User: What surface does this minibinder cover on its target, the PsrA tetracyclin repressor-like C-terminal domain-containing protein from Novosphingobium sp.?

Target sequence: MLDRADRTVERWIGAMMECCPAFTREDAIWAFSFMIGAIYSWQLIDHRYDRMIGAKSSQTMDRVNADIVEFCCSGIHAMAALRTPRA

Starting binder: MNKKKARYLVVYYFLETILAMIEEHLIPDDEERKFNEVAAAIEVALEEMPDEVPEEIKEAYEEALENRDLEGLIAVLEQLIAIAKKQMEEEN

Predicted complex (target, then binder):
Amino acid sequence: MLDRADRTVERWIGAMMECCPAFTREDAIWAFSFMIGAIYSWQLIDHRYDRMIGAKSSQTMDRVNADIVEFCCSGIHAMAALRTPRA
Amino acid sequence: MNKKKARYLVVYYFLETILAMIEEHLIPDDEERKFNEVAAAIEVALEEMPDEVPEEIKEAYEEALENRDLEGLIAVLEQLIAIAKKQMEEEN
């Protein structure tokens, strides 16, 4: 049963809207969708990245994680800026 | 936009997702792989919340690393999730 996961997602959507008052609920849902994509993509296809890089990249895990966090924060900021009226 | 609150939200969600993926067996079922993934997630929290994490948690992390104790690392991760959640909720 996925009831707990649904309630957790609702908390995250609410927190996103508190962070970004210019977001509609739909905007917040998409922002989370993009975050999910970034986090899961890295975790589910990491062997593919070694081929693309041309070398094993296991020693860059901490840097990739830091980049994912920064990417998500910057993306949310950009989405909020696009929805904020200009003076 | 509350940038600091949003950053804690991203950190909180990132940590929760890693733990959930391990619990749901979405990461390959390899103890070394799980150990490295949990350790890397903990490093995110320590970098993002350096002053918010008590020294005793940092010490528990170092001990779990030295002993290669996956259960110890998971316990540390759970504590860091709670800290990230608290920071996100209190930030206004």
């Amino acid at each position: 049963m996925l009831d707990r996961a649904d309630r957790t997602v609702e908390r995250w959507i609410g927190a996103m809207m508190e962070c970004c008052p210019a977001f509609t609920r739909e905007d917040a849902i998409w922002a989370f969708s993009f975050m999910i994509g970034a986090i899961y993509s890295w975790q589910l296809i990491d062997h593919r990245y070694d081929r693309m890089i041309g070398a094993k990249s296991s020693q860059t895990m901490d840097r990739v994680n830091a980049d994912i966090v920064e990417f998500c924060c910057s993306g949310i900021h950009a989405m909020a800026a696009l929805r904020t009226p200009r003076a | 936009m509350n940038k600091k609150k949003a950053r804690y939200l991203v950190v909180y969600y990132f940590l929760e997702t890693i733990l959930a993926m391990i619990e749901e067996h979405l990461i390959p079922d390899d103890e070394e792989r799980k150990f490295n993934e949990v350790a890397a997630a903990i490093e995110v929290a320590l970098e993002e919340m350096p002053d918010e994490v008590p020294e005793e948690i940092k010490e528990a992390y170092e001990e779990a690393l030295e002993n290669r104790d996956l259960e110890g690392l998971i316990a540390v991760l759970e504590q860091l999730i709670a800290i990230a959640k608290k920071q996100m909720e209190e930030e206004n």

Advisor: It covers a mostly helical, largely hydrophobic face that includes the target's Trp12, Phe32, Met35, Ile39 and Val69, bordered by charged residues. The binder's first helix lies along it, with the second alongside. Every structure and effect on binding here is a computed prediction, not a measurement.

User: What do K5W, A6V and E43K do together? Binder Lys5 pairs with target Glu18, both Lys5 and Ala6 touch target Cys19, and binder Glu43 sits near the like charge of target Asp62.

Advisor: This variant is predicted to be harmful. Lys43 pairs with target Asp62 and Val6 shifts to target Cys73 and Ile76, but Trp5 cannot keep the salt bridge, and binder Asn2 loses its backbone hydrogen bond to target Cys19. Those losses may outweigh the gains.

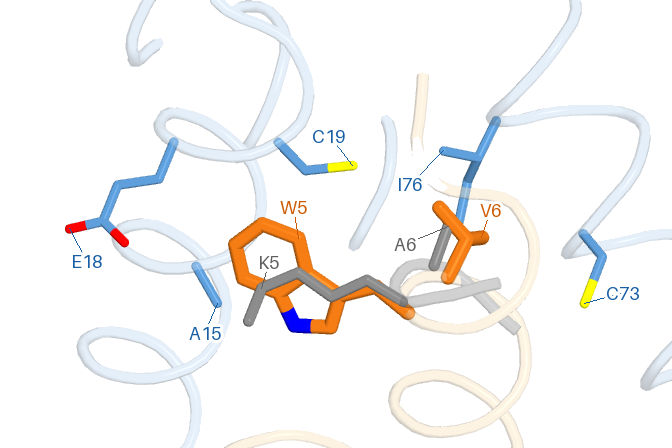
K5W and A6V near target Glu18, Cys19, Cys73 and Ile76, with old side chains gray, new ones orange and target residues blue. Only one of the repeated predictions is pictured each time, with dashes for its possible hydrogen bonds; the text counts only contacts that most of the models share.

User: Back on the starting design, what about K5L, Y12L and Y13L? Binder Lys5 has that salt bridge, Tyr12 touches target Trp12, and Tyr13 contacts target Trp12, Phe32, Met35, Ile36 and Ile39.

Advisor: Together they are expected to hurt. The bridge disappears, binder Leu12 finds no lasting contact, and Leu13 misses target Ile39. Leucine may be too small here, though no replacement is isolated.

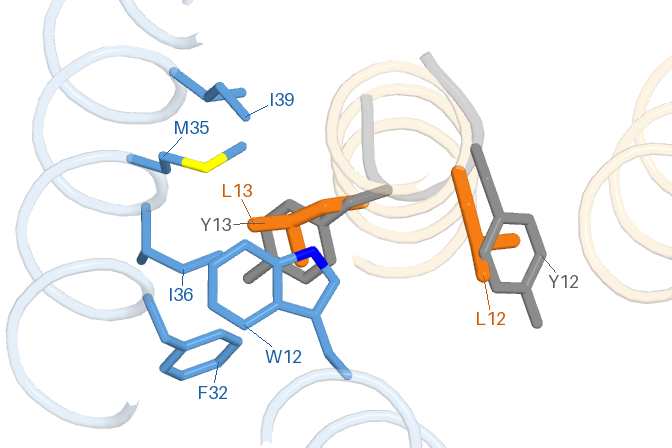
Y13L and Y12L beside target Trp12, Phe32, Met35, Ile36 and Ile39.

User: And N2Q alone? Binder Asn2 makes the backbone hydrogen bond to target Cys19.

Advisor: It is predicted to be very harmful, leaving no reliable placement for the binder. Asparagine often caps the start of a helix and glutamine does so poorly, so the change may unsettle the backbone that meets the target.

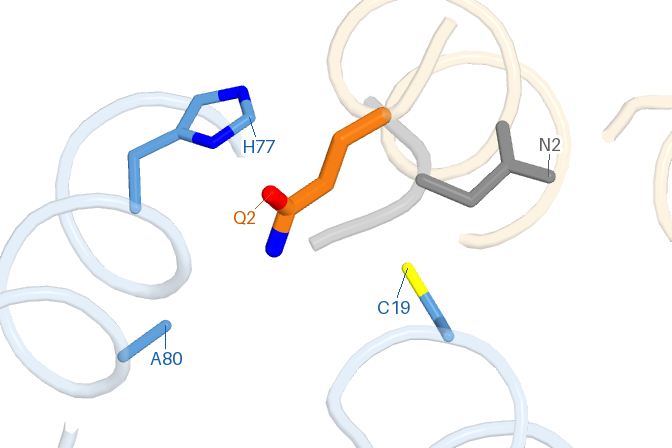
N2Q near target Cys19, His77 and Ala80.

User: How do A6L and E47R fare? Binder Ala6 touches target Cys19, and binder Glu47 grazes target Ala66.

Advisor: The pair is expected to help, and this becomes the best design so far. Binder Leu6 keeps target Cys19 and reaches Ile76, while Arg47 rests against target Ala66. Fuller hydrophobic packing is a plausible reason, but either replacement could be responsible.

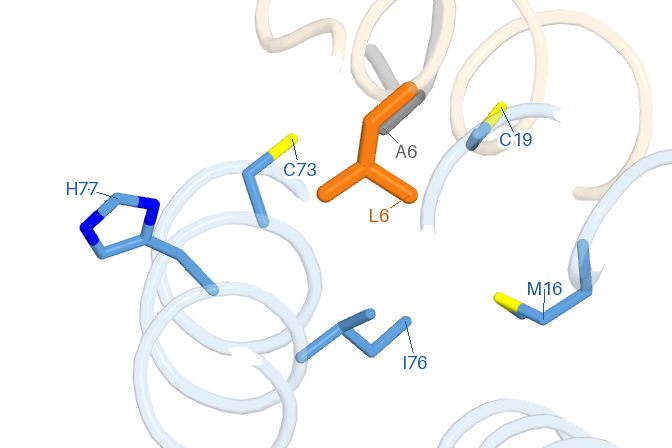
A6L among target Met16, Cys19, Cys73, Ile76 and His77.

User: On that design, what about K5L with V10F? Binder Lys5 pairs with target Glu18, and Val10 nestles against target Met35, Val69, Cys72 and Cys73.

Advisor: They are expected to hurt badly. The salt bridge goes, Phe10 trades target Cys73 for Ile68, and binder Lys3, Phe14 and Thr17 lose contacts. The ring may be too bulky for the helix to sit properly.

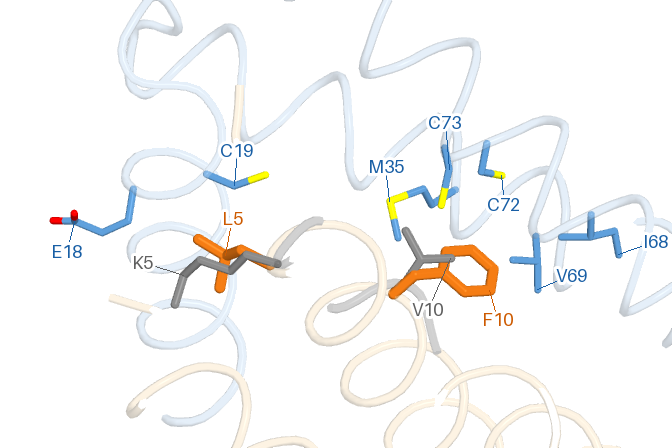
V10F and K5L near target Glu18, Cys19, Met35, Ile68, Val69 and Cys72.

User: What happens with R7T and E24M? Binder Arg7 pairs with target Glu70 and touches Cys73, while binder Glu24 has no consistent contact.

Advisor: The variant is predicted to be strongly harmful. Binder Thr7 only brushes target Cys73, and Met24 stays off the target. Losing the long, positive side chain that reaches Glu70 is the likelier cause.

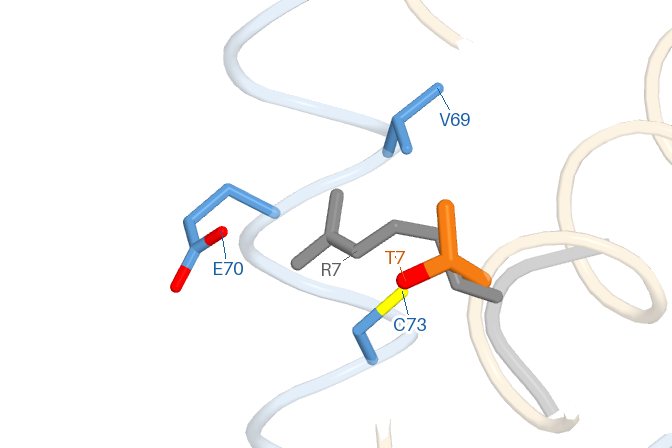
R7T beside target Val69, Glu70 and Cys73.

User: And E48L, where binder Glu48 lies against target Val69?

Advisor: That is expected to hurt. Leu48 keeps the contact, while binder Val10 loses target Cys72 and binder Phe14 moves from target Ile68 to Val69. These small shifts do not clearly explain the result.

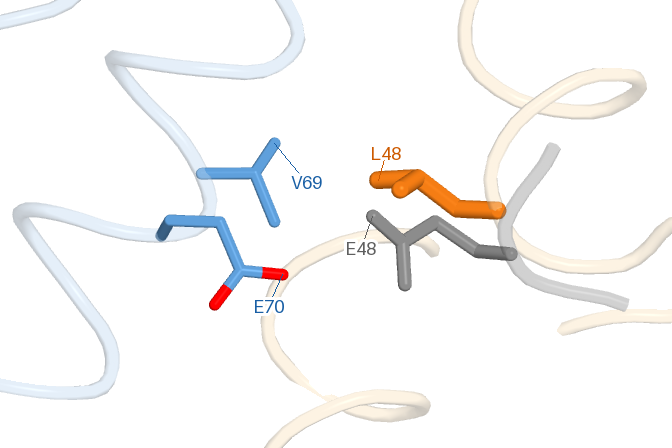
E48L near target Val69 and Glu70.

User: What about E37S? Binder Glu37 hydrogen-bonds to target Gln43 and touches Met61.

Advisor: Serine is predicted to be helpful, giving a new best design so far. It keeps the hydrogen bond and gives up Met61, while binder Leu26 gains target Tyr40. A small, neutral side chain may let this end settle more comfortably.

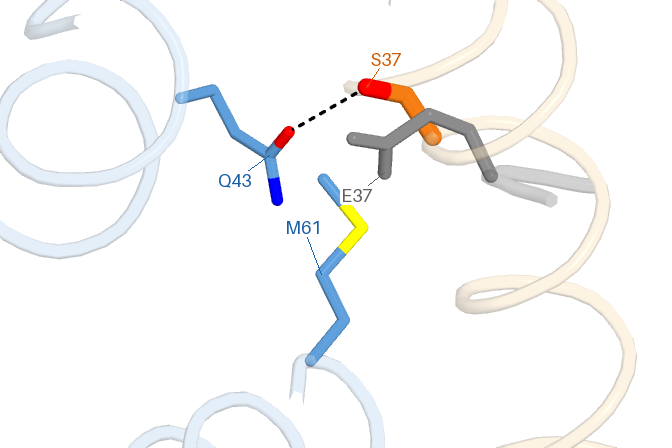
E37S beside target Gln43 and Met61.

User: With Ser37 in place, what does N36Q do? Binder Asn36 touches target Met61.

Advisor: It is predicted to be harmless, with no clear gain, so Asn36 stays. Glutamine makes the same contact, suggesting that either amide fits.

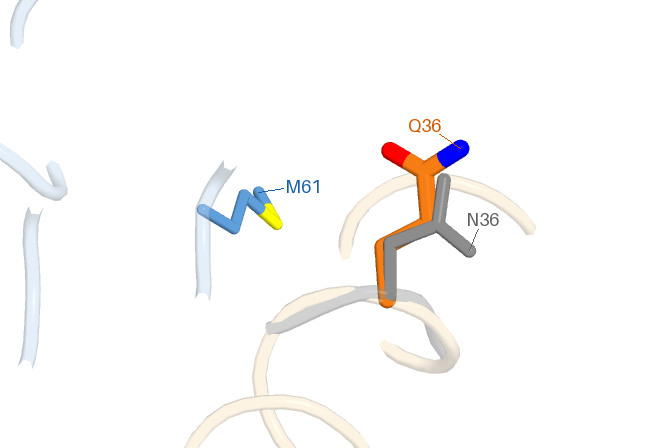
N36Q next to target Met61.

User: How about F14H and L19I? Binder Phe14 contacts target Ile39, Asn65 and Ile68, while binder Leu19 has no regular partner.

Advisor: This combination is expected to hurt. His14 retains only target Ile39, although binder Ile19 touches target Arg4, which also pairs with binder Glu16 and Glu78. A polar ring probably suits the hydrophobic patch less well.

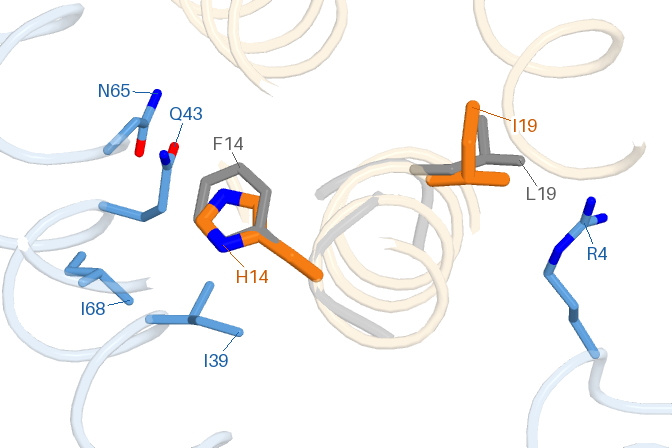
F14H and L19I with target Arg4, Ile39, Asn65 and Ile68.

User: And R7Q, F14M and A40Y? Binder Arg7 pairs with target Glu70, Phe14 sits on that same patch, and Ala40 touches target Met61.

Advisor: The prediction is that they are harmful. Binder Met14 and Tyr40 both reach target Trp42, but Gln7 loses the salt bridge and hardly meets target Cys73. The extra packing may not make up for that charge pair.

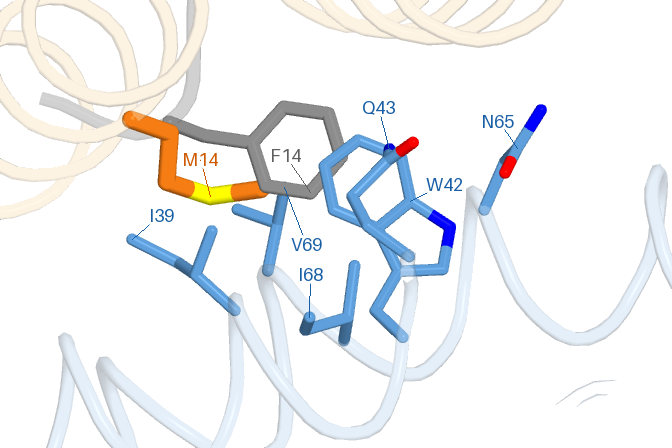
F14M among target Ile39, Trp42, Asn65, Ile68 and Val69.

User: What about L6W, E23W and R33K? Binder Leu6 touches target Cys19 and Ile76, Glu23 has no stable contact, and Arg33 pairs with target Asp46.

Advisor: These are expected to hurt severely. Binder Trp6 shifts from target Cys19 to Cys20, Trp23 finds no partner, and Lys33 loses the bridge. Binder Met1, Asn2 and Lys3 all lose contacts, suggesting that Trp6 crowds the start of the helix.

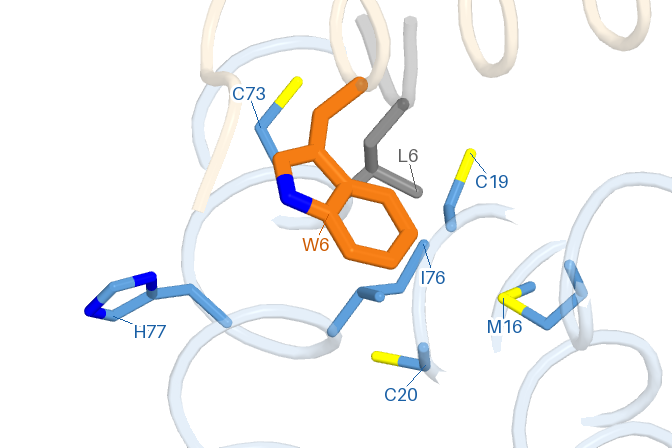
L6W near target Cys19, Cys20, Ile76 and His77.

User: What do Y12E, Y13F and E59K do? Binder Tyr12 touches target Trp12, Tyr13 spans the cluster from target Trp12 to Ile39, and binder Glu59 makes no lasting contact.

Advisor: The variant is predicted to be helpful and becomes the best design so far. Binder Glu12 keeps target Trp12 and pairs with target Arg11, as does binder Glu89. Phe13 holds all the tyrosine's contacts, and Lys59 stays off the target. Shedding a hydroxyl among hydrophobic residues could contribute, as could the charge pairs, but the credit cannot be divided.

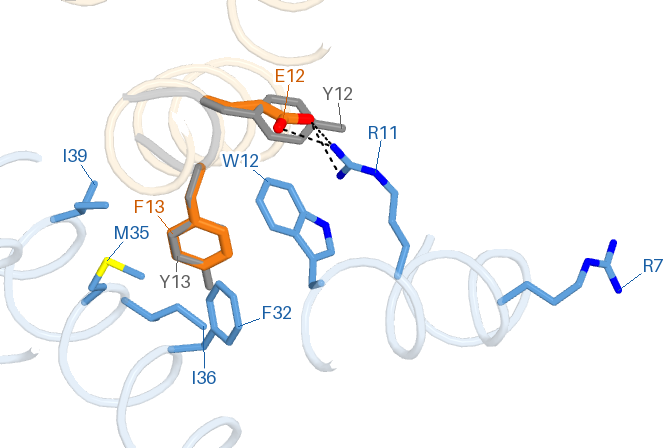
Y13F and Y12E with target Arg11, Trp12, Phe32, Met35, Ile36 and Ile39.

User: From there, what about F14L? Binder Phe14 still meets target Ile39, Asn65 and Ile68.

Advisor: Leucine is predicted to be harmless but no better, so Phe14 remains. It loses target Ile68, while binder Val11 picks up target Val69. An aromatic ring seems optional here.

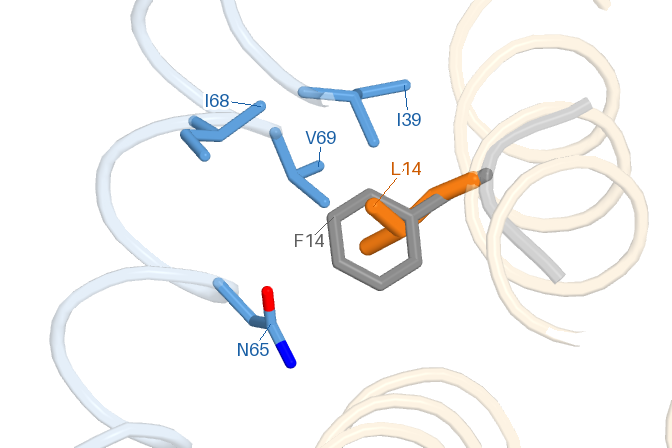
F14L beside target Ile39, Asn65, Ile68 and Val69.

User: And F13M? Binder Phe13 contacts target Trp12, Phe32, Met35, Ile36 and Ile39.

Advisor: Methionine is expected to hurt. It no longer reaches either isoleucine, which suggests that a broad, rigid ring fills this site better than a flexible chain.

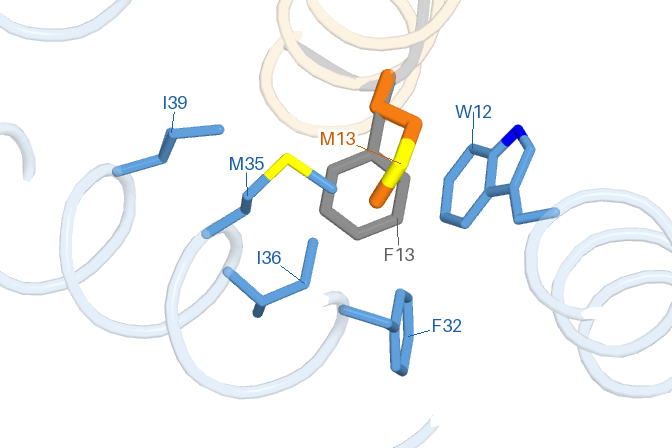
F13M among target Trp12, Phe32, Met35, Ile36 and Ile39.

User: How do N2L, R7K and E12F fare? Binder Asn2 bonds to the backbone of target Cys19, Arg7 pairs with target Glu70, and Glu12 meets target Arg11 and Trp12.

Advisor: They are predicted to be very harmful. Binder Lys7 keeps its bridge, but Phe12 loses target Arg11, and Leu2 gives up the backbone bond and touches target His77, displacing contacts from binder Met1 and Lys3. Given N2Q, losing the asparagine is a likely contributor.

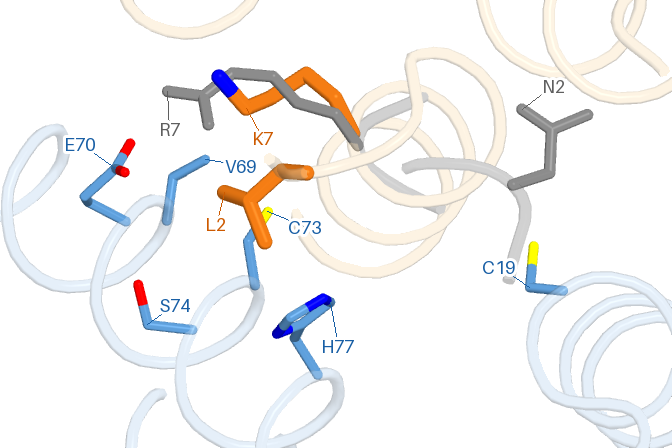
R7K and N2L near target Cys19, Glu70, Cys73 and His77.

User: What about E12R alone? Binder Glu12 pairs with target Arg11 and touches target Trp12.

Advisor: It is predicted to be harmless, without improving anything, so Glu12 stays. Arginine keeps Trp12, but the bridges to target Arg11 vanish, while binder Arg33 regains its bridge to target Asp46. Pairing with Arg11 therefore appears dispensable.

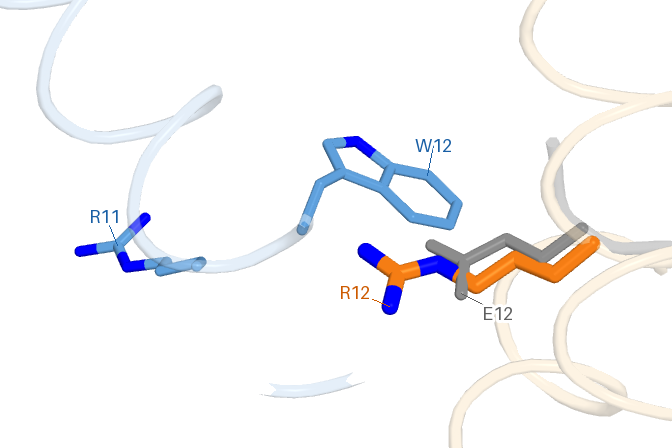
E12R beside target Arg11 and Trp12.

User: Which design is best overall, and what does this target want?

Advisor: The best carries A6L, Y12E, Y13F, E37S, E47R and E59K. It is predicted to bind far better than the start, with a confidently modelled interface.

Final binder: MNKKKLRYLVVEFFLETILAMIEEHLIPDDEERKFNSVAAAIEVALREMPDEVPEEIKKAYEEALENRDLEGLIAVLEQLIAIAKKQMEEEN

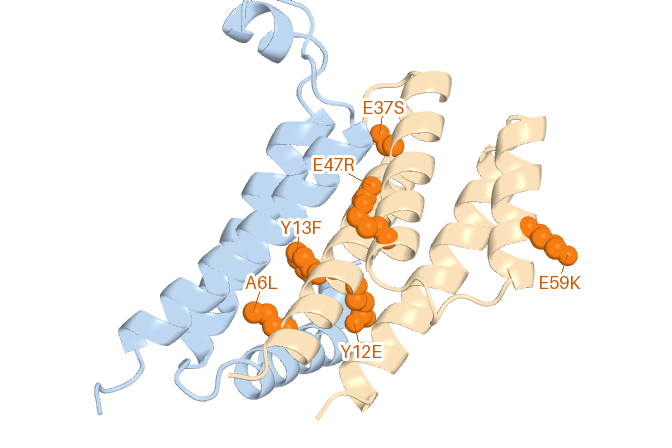
The final complex, with the target pale blue, the binder pale orange and side chains that differ from the start as orange spheres.

The predictions favor a first helix with hydrophobic side chains sized to their sites: leucine at binder position 6 against target Cys19 and Ile76, compact valine at 10 against Met35 and Val69, an aromatic ring at 13 reaching from Trp12 to Ile39, and phenylalanine or leucine at 14 over Ile39.

Around that core, they favor binder Asn2 at the helix start, Ser37 bonding to target Gln43, and Lys5 and Arg7 facing target Glu18 and Glu70. Binder position 12 accepts either charge, and 36 either amide.

They argue against glutamine at binder position 2, methionine at 13 and leucine at 48. Bulky rings at 6 or 10, histidine at 14 and uncharged residues at 5 or 7 also look unfavorable, although that evidence comes only from combined replacements.